# A minibinder for a Bacillota NAD(P)H-dependent oxidoreductase

The target, an NAD(P)H-dependent oxidoreductase from Bacillota, or possibly one domain of it: MNYLVVSSHPYEGSFNAAVAKTVVETVSKNGHSVECIDLVKDGFNPLMTGQDLLQWRKGQIDDPLVLKYKAAIDKADIVVFPIPLWWASMPAALKGFCDKVFQLGWAYSYGPNGTMIGLLKNKKAVVITTMQTPNDYYNNQLQNPITGSFIKDTLQTCGFEVLKHFQIDQIATGGRAHAEEKLNEIRDYCFHFK

The starting minibinder, 85 residues long: SNSYGLSREELLEKMENLIEAIEENLDAMGDDGDEDVRKQLEFLRDQTKELYEDFKADEDASEQEAARRLFGLAFALEQTMAGGN

Backbone model:
Amino acid sequence: MNYLVVSSHPYEGSFNAAVAKTVVETVSKNGHSVECIDLVKDGFNPLMTGQDLLQWRKGQIDDPLVLKYKAAIDKADIVVFPIPLWWASMPAALKGFCDKVFQLGWAYSYGPNGTMIGLLKNKKAVVITTMQTPNDYYNNQLQNPITGSFIKDTLQTCGFEVLKHFQIDQIATGGRAHAEEKLNEIRDYCFHFK
Amino acid sequence: SNSYGLSREELLEKMENLIEAIEENLDAMGDDGDEDVRKQLEFLRDQTKELYEDFKADEDASEQEAARRLFGLAFALEQTMAGGN
């Protein structure tokens, strides 16, 4: 299996970075191929410009990093997204990745009756969100915006099968045992990939 | 109840955990760390300890307000450390 990990956290010491490292180490030890994209380390520009919009309408954004990321997704069987939630949402780098990489004609198209068609139907995703906020507050008071926006309206619209969403809350207030338990859950899940 | 889904006992435990997390960051920083970051961490620790003691001492204290302060302090820790652990 070919894995791709798309990281968007700027701090290597973060829990989100520890999640990404755990995924890479576990899938590699199981004999799987893994490629890593670090959007911040790549210096990826998240801004969709007027020129980008013109190229998007033609199905061609020519940013070399966008081309690299599309090629990486093309090679991958499973794409893993470790996502820190800031202001209940994804970081700007990952939002720009969505805006610029998932282009008309590559990630989705329209059928003869105007129905939107996802083109990435053979791709699978695992989403791992990390946050300080308790899950009950995020789900009930904020209505789980990452599921609606990223999982449903972006990944699934483009055709991804989302295998699992690890929603990891209370990364500071949960204590060390909670953090270790969550890393072990991710490790166990990744160990049983075939 | 409260919008965070935590009992009074759970809130007290989470406050203790946050104090410990802040102290671990202070210890890891050592003497050579950024002084502005150290001062902010010490402030957050002191505020969390005050929240803990006030909440522990008052059985009638609002759980909703205590939780709001607690998770606000957890967010401030994340910003101080340039992202969550």
């Amino acid at each position: 299996m070919n894995y791709l990990v798309v990281s968007s956290h700027p701090y290597e010491g973060s829990f989100n970075a520890a999640v990404a490292k755990t995924v890479v180490e576990t899938v590699s030890k199981n004999g799987h191929s893994v490629e890593c994209i670090d959007l911040v380390k790549d210096g990826f520009n998240p801004l969709m410009t007027g020129q980008d919009l013109l190229q998007w309408r033609k199905g061609q954004i020519d940013d070399p990093l966008v081309l690299k990321y599309k090629a990486a997704i093309d090679k991958a069987d499973i794409v893993v997204f470790p996502i820190p939630l800031w202001w209940a949402s994804m970081p700007a780098a990952l939002k720009g990745f969505c805006d610029k990489v998932f282009q008309l004609g590559w990630a989705y198209s329209y059928g003869p009756n105007g129905t939107m068609i996802g083109l990435l139907k053979n791709k699978k995703a695992v989403v791992i969100t990390t946050m300080q906020t308790p899950n009950d507050y995020y789900n009930n008071q904020l209505q789980n915006p990452i599921t609606g926006s990223f999982i449903k309206d972006t990944l699934q619209t483009c055709g991804f099968e989302v295998l699992k969403h690890f929603q990891i809350d209370q990364i500071a207030t949960g204590g060390r045992a909670h953090a270790e338990e969550k890393l072990n859950e991710i490790r166990d899940y990744c160990f049983h990939f075939k | 109840s409260n919008s965070y889904g935590l009992s009074r006992e759970e809130l007290l435990e989470k406050m203790e955990n946050l104090i410990e997390a802040i102290e671990e960051n202070l210890d890891a920083m050592g003497d050579d760390g950024d002084e502005d970051v150290r001062k902010q961490l010490e402030f957050l620790r002191d505020q969390t300890k005050e929240l803990y003691e006030d909440f522990k001492a008052d059985e009638d204290a609002s759980e909703q307000e205590a939780a709001r302060r607690l998770f606000g302090l957890a967010f401030a820790l994340e910003q101080t450390m340039a992202g969550g652990n």

The site consists mostly of target loops. The binder's first helix meets target Gln170 and Thr173 through Gly175, while its third helix lies against target Trp87, Gln132, Pro134 and Thr173. Its N-terminal loop reaches Tyr137 and Gln141 on a target helix.

Every structure and binding effect described here is computed, not measured. Each variant makes substitutions in the running best binder, initially the starting design.

## The binder's tail and third helix

What does Gly84Trp do in the C-terminal tail, where the glycine only grazes target Phe15, Gln132 and Ile171?

Computed binding goes down sharply, and the starting design stays. The variant cannot be placed reliably on the target. There may be no room for an indole ring here, or the tail may need glycine's flexibility.

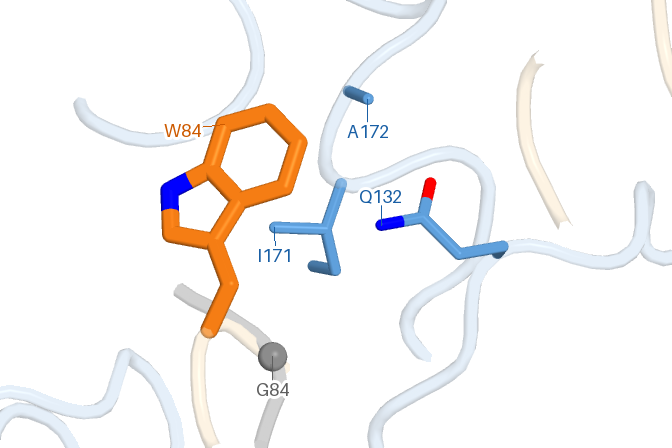
Gly84Trp is shown with target Gln132, Ile171 and Ala172, with the old residue in gray, the new one in orange and the target's residues in blue. Dashes in these pictures mark polar contacts in a single prediction; some don't hold up in repeat predictions, and the text doesn't count them.

Binder Gln79, in the third helix, has no lasting contact with the target. How does Gln79Met fare?

It is predicted to bind better and becomes the running best. Met79 rests against target Trp86, and a flexible, nonpolar thioether probably suits that aromatic surface better than a polar amide does.

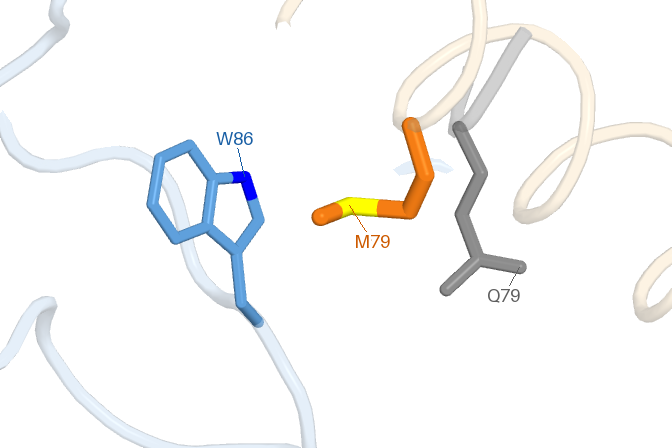
Gln79Met is shown beside target Trp86.

Neither Gln64 in the third helix nor Asn85 at the binder's end touches the target steadily. What follows from Gln64Asp/Asn85Trp?

The variant ranks higher, and both substitutions are carried forward. Trp85 lies against target Ile171 and Ala172, and the backbones of binder Met81 and Gly83 gain hydrogen bonds to target Tyr11. Asp64 finds no partner. Anchoring of the tail by the large ring is the likelier explanation, though neither substitution is tested alone.

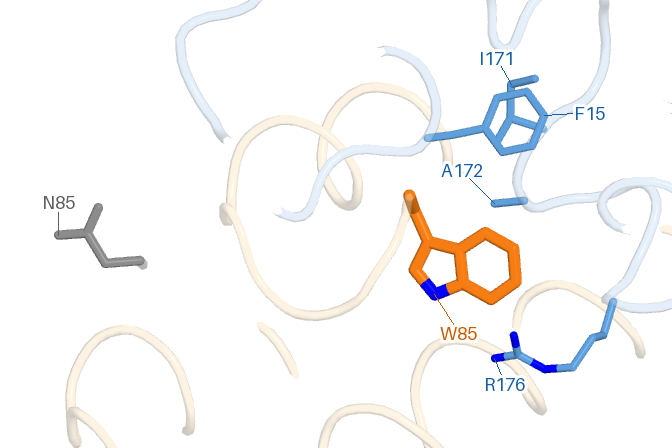
Asn85Trp is shown with target Phe15, Ile171, Ala172 and Arg176, with the old binder laid onto the new pose.

## The N-terminal loop and the center of the site

Binder Ser3 touches target Tyr137 and Gln141, whereas Met29 in the first helix makes no steady contact. Does Ser3Leu/Met29Leu matter?

The pair is predicted to be neutral and is not kept. Leu3 has the same partners as serine, and Leu29 has none. Elsewhere, binder Lys14 and Phe75 gain packing while Met81 loses its hydrogen bond. Extra nonpolar bulk at position 3 seems to offer little.

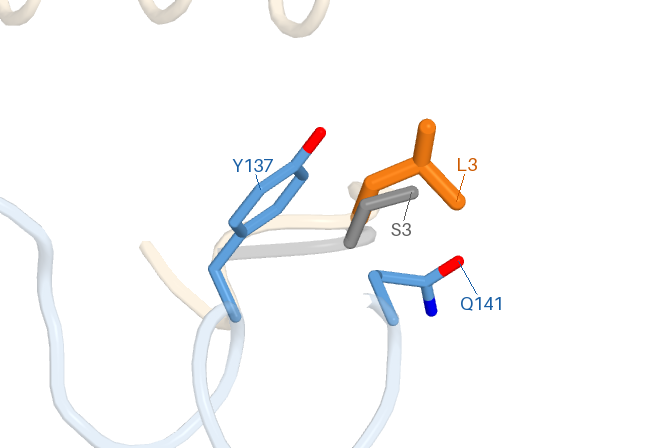
Ser3Leu is shown with target Tyr137 and Gln141.

In the binder's first helix, Ala21 brushes target Ala172, and in its third, Ala74 sits against target Gln132. What happens with Ala21Val/Ala74Glu?

The variant scores far below the running best and is dropped. It has no dependable bound structure. A larger side chain at either position could hold the helices off the target, and burying a glutamate would be costly, but these effects cannot be separated.

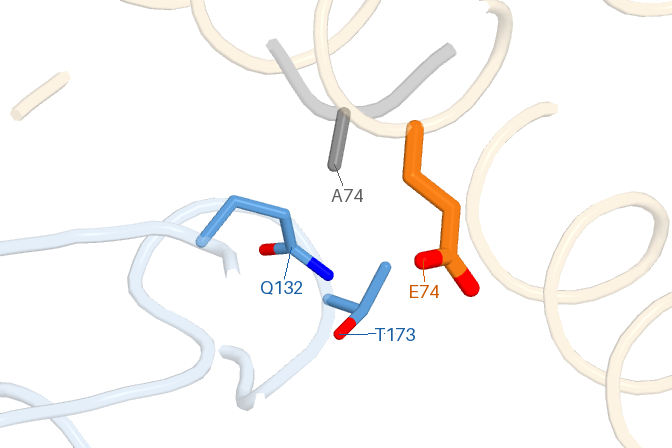
Ala74Glu is shown with target Gln132 and Thr173.

Binder Phe71, in the third helix, lies on target Pro134 and Thr173, while Asn25, in the first, has no regular partner. Where does Asn25Asp/Phe71Tyr rank?

It ranks higher and is the new running best. Tyr71 keeps the ring's contacts, reaches target Gln132 and hydrogen-bonds to target Gln170 and Thr173. Asp25 stays unengaged. Binder Ala21, Phe75 and Glu78 gain packing, while Ser3 and Leu18 lose some and Glu24 gives up a salt bridge to target Arg176. The added hydroxyl plausibly satisfies polar groups beside the ring, although Asp25 may also contribute.

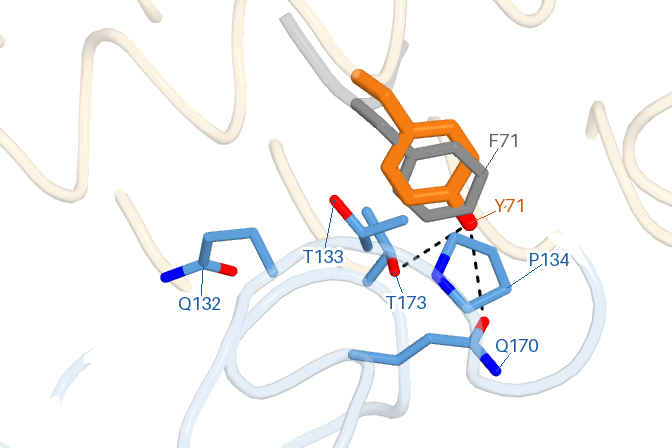
Phe71Tyr is shown with target Gln132, Thr133, Pro134, Gln170 and Thr173.

## Around target Trp86, Gln132 and Thr173

Glu78, in the binder's third helix, both packs against and hydrogen-bonds to target Trp86 and Gln132. What is the effect of Glu78Ala?

It is predicted to be strongly deleterious, so Glu78 stays. Ala78 retains only the packing on target Gln132. Binder Trp85 also loses its hold on target Gly13 and Ser14, and the return of the Glu24 salt bridge does not compensate. The glutamate's reach and hydrogen bonding appear to secure this end of the helix, and perhaps the tail beyond it.

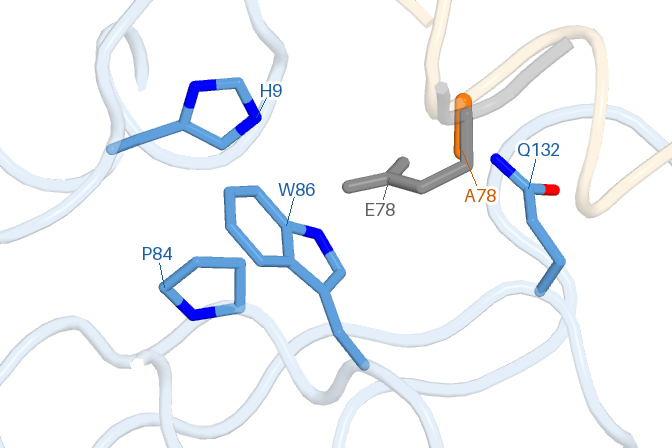
Glu78Ala is shown with target His9, Pro84, Trp86 and Gln132.

Binder Asn17, in the first helix, touches target Thr173 and Gly175 and hydrogen-bonds to the former's backbone. Binder Tyr71 bonds to target Gln170 and Thr173. How does Asn17Leu/Tyr71Phe compare?

Computed binding goes down, and the running best stands. Both positions keep most of their packing but lose their hydrogen bonds, while binder Glu78 gains one to target His9. Similar shape without the polar groups is apparently not enough, though each position's share of the loss is unknown.

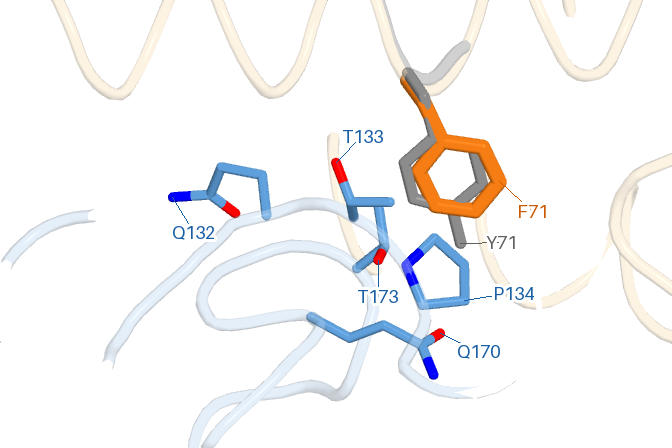
Tyr71Phe is shown with target Gln132, Thr133, Pro134, Gln170 and Thr173.

Along the binder's third helix, Phe75 leans on target Trp87, and Glu78 holds target Trp86 and Gln132. What comes of Phe75Tyr/Glu78Pro?

This variant ranks far lower and is discarded, with no trustworthy pose to inspect. Proline removes the carboxylate and tends to disrupt helices, which could be explanation enough. The effect of Tyr75 itself remains open.

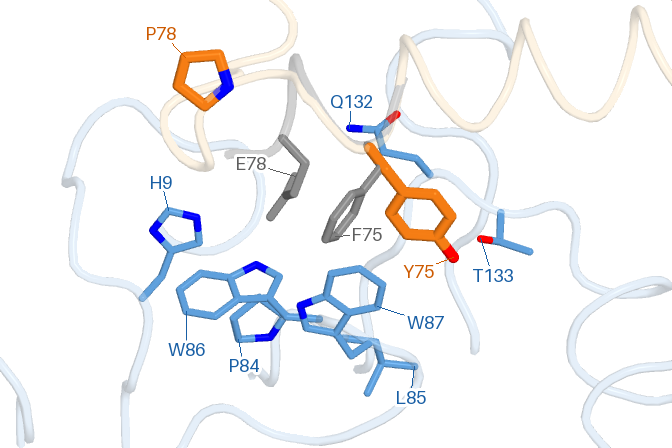
Phe75Tyr/Glu78Pro is laid onto the earlier design's pose, beside target residues including Trp86, Trp87 and Gln132.

## The binder's two ends

Binder Tyr4 lies on target Pro134 and Tyr137, and Gly83 in the tail skims target Tyr11 and Gly13. What does Tyr4Gln/Gly83Ala change?

The variant is predicted to bind much worse and is set aside. Both new residues keep the old neighbors, so their own contacts do not explain the drop. The tail gains backbone hydrogen bonds, but binder Tyr71 loses its bond to target Thr173, and binder Glu78 its bond to target Gln132. Removing the ring or stiffening the tail may shift the central contacts.

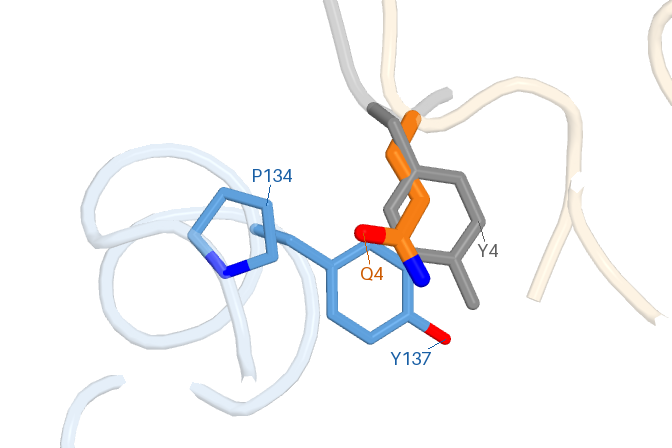
Tyr4Gln is shown with target Pro134 and Tyr137.

By now, binder Trp85 nestles among target Ser14, Phe15, Arg176, Ala179, Glu180 and Leu183, with a backbone-to-backbone hydrogen bond to target Gly13. Binder Met79 still touches target Trp86. How does Met79Trp/Trp85Phe perform?

It scores below the running best and is not adopted. Trp79 still meets target Trp86. Phe85 keeps the backbone bond and reaches target Ala18, but loses target Ser14, Glu180 and Leu183. The smaller ring probably fills this pocket less well, although bulk at position 79 could also carry a cost.

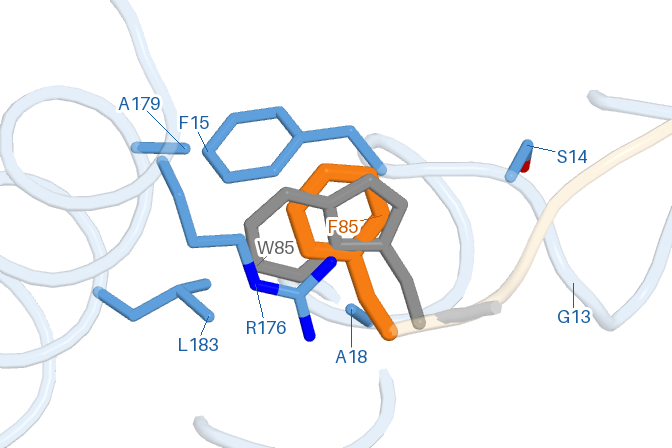
Trp85Phe is shown with target Gly13, Ser14, Phe15, Ala18, Arg176, Ala179 and Leu183.

With binder Trp85 in that pocket and Tyr71 engaging target Gln132, Pro134, Gln170 and Thr173, what does Tyr71Val/Trp85Ser do?

Computed binding goes down steeply, so both aromatic residues stay. Val71 reaches only target Pro134, Ser85 has no stable contact, and binder Glu78 loses its packing. Short side chains presumably cannot span these surfaces, but the loss cannot be divided between them.

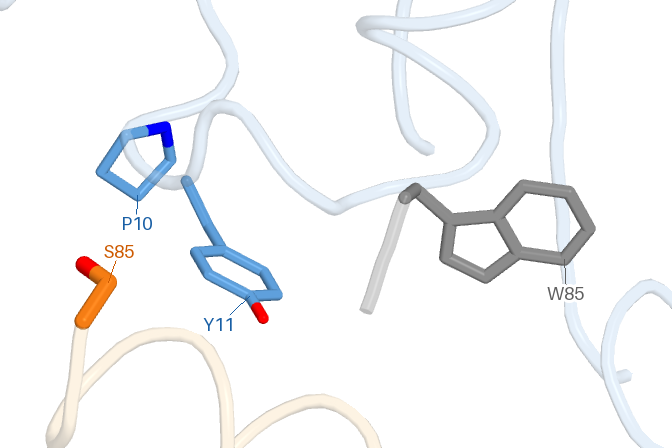
Trp85Ser is shown with target Pro10 and Tyr11, with the old binder laid onto the new pose.

## Beside target Trp86 and Tyr11

Binder Met79 rests on target Trp86. What if the only substitution is Met79Phe?

The two designs rank about level, and methionine is retained. Phe79 contacts the same tryptophan, while binder Glu78 loses its packing against target Gln132. The position seems to favor nonpolar contact, with no added reward for a ring.

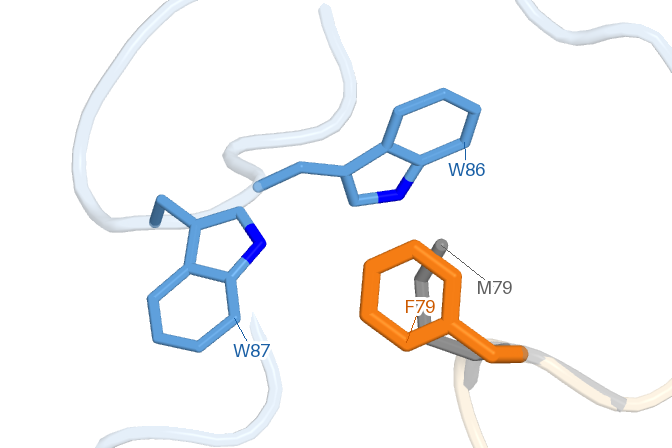
Met79Phe is shown with target Trp86 and Trp87.

Ala82, in the binder's tail, makes glancing contact with target Tyr11 and Gly13. How does Ala82Val turn out?

It is predicted to be deleterious and is left behind. Val82 only grazes target Tyr11. Binder Ala21 comes off target Ala172, while binder Ser3 regains target Tyr137. The branched side chain may alter the tail's shape and nudge the binder without adding useful packing of its own.

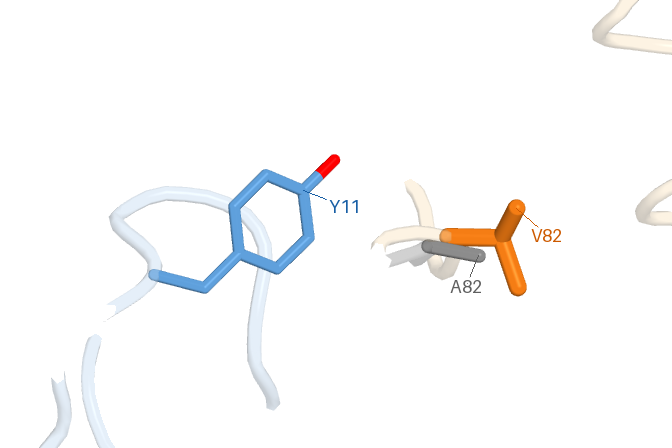
Ala82Val is shown beside target Tyr11.

## The helix faces at target Gln132 and Ala172

In the binder's third helix, Ala74 abuts target Gln132, and Leu77 lightly touches target Ala172. What results from Ala74Val/Leu77Ile?

The variant ranks far below the running best, which stays, and no reliable complex emerges. Both new residues branch at the beta carbon, which helices disfavor. Both variants that enlarge Ala74 also lose a defined pose, suggesting a tight fit there, although neither changes it alone.

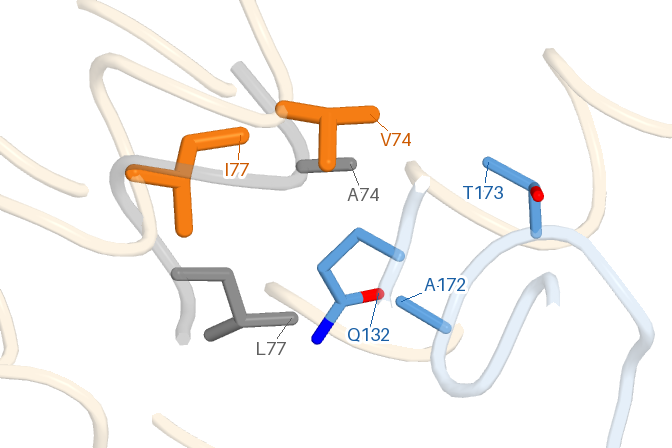
Ala74Val/Leu77Ile is shown with target Gln132, Ala172 and Thr173.

Binder Glu78 bonds to target Trp86 and Gln132, and binder Ala82 just reaches target Tyr11 and Gly13. What is predicted for Glu78Ser/Ala82Ser?

It is predicted to bind far worse, and neither substitution is kept. Ser78 touches target Gln132 without a hydrogen bond, and Ser82 only brushes target Tyr11. Binder Trp85 again loses target Gly13 and Ser14. The resemblance to Glu78Ala suggests that serine, short and uncharged, cannot stand in for glutamate, though Ser82 may add to the loss.

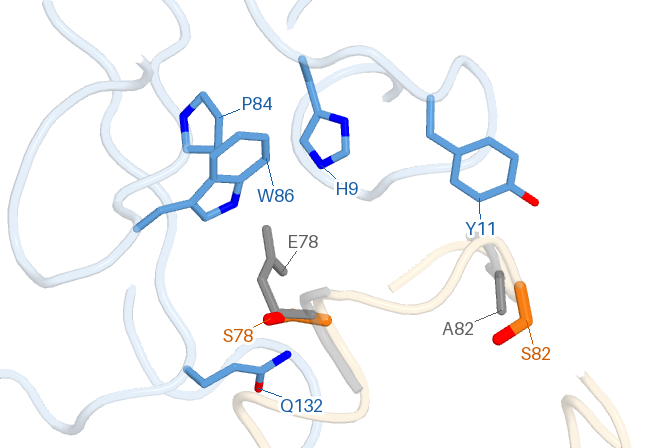
Glu78Ser/Ala82Ser is shown with target His9, Tyr11, Pro84, Trp86 and Gln132.

On the binder's first helix, Asn17 bonds to the backbone of target Thr173 and touches target Gly175, while Ala21 meets target Ala172. Where does Asn17Ser/Ala21Gly land?

It ranks lower, leaving the running best in place. Ser17 still touches target Thr173 but loses the hydrogen bond and the Gly175 contact, and Gly21 has no steady partner. Shorter reach is a likely cause, and glycine may also loosen the helix.

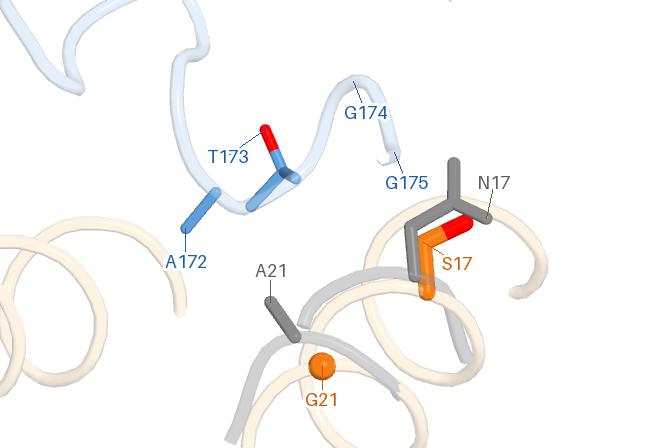
Asn17Ser/Ala21Gly is shown with target Ala172, Thr173, Gly174 and Gly175.

## The whole interface

The overall best design carries Asn25Asp/Gln64Asp/Phe71Tyr/Gln79Met/Asn85Trp. It ranks far higher than the starting design, and its interface is modelled with confidence.

Its sequence: SNSYGLSREELLEKMENLIEAIEEDLDAMGDDGDEDVRKQLEFLRDQTKELYEDFKADEDASEDEAARRLYGLAFALEMTMAGGW

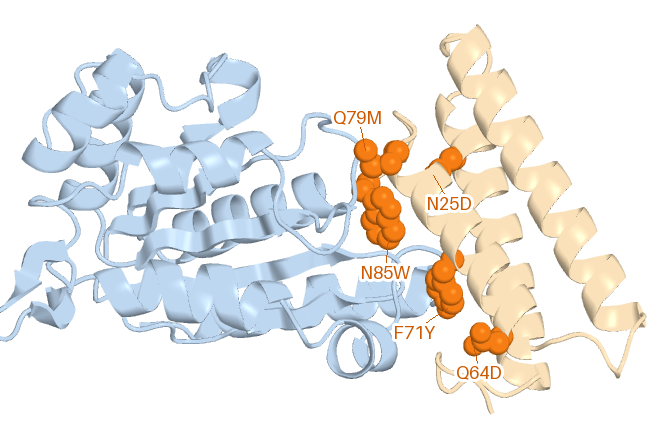
The final complex is shown with the target in pale blue, the binder in pale orange and the side chains that differ from the start as orange spheres.

The predictions favor a binder that combines well-placed hydrogen bonds with aromatic packing. The clearest case is glutamate at binder position 78, which is long enough to bond to both target Trp86 and Gln132. Position 79 does well with methionine or phenylalanine against target Trp86.

Paired substitutions point to tyrosine at binder position 71, packing on target Pro134 and bonding to target Gln170 and Thr173, and to tryptophan at 85, filling the pocket around target Phe15 and Ala179. They also support asparagine at 17 for the backbone of target Thr173. Binder Tyr4 and Phe75 supply further aromatic contacts whose separate value is untested, and Asp25 and Asp64 have no evident role at the interface.

The predictions also favor small residues at binder Ala82 and Gly84, probably at Ala74, and less certainly at Ala21 and Gly83. They argue against crowding those positions, putting proline or beta-branched residues on the third helix's contact face, and trimming the side chains that reach the target's hydrogen-bonding groups.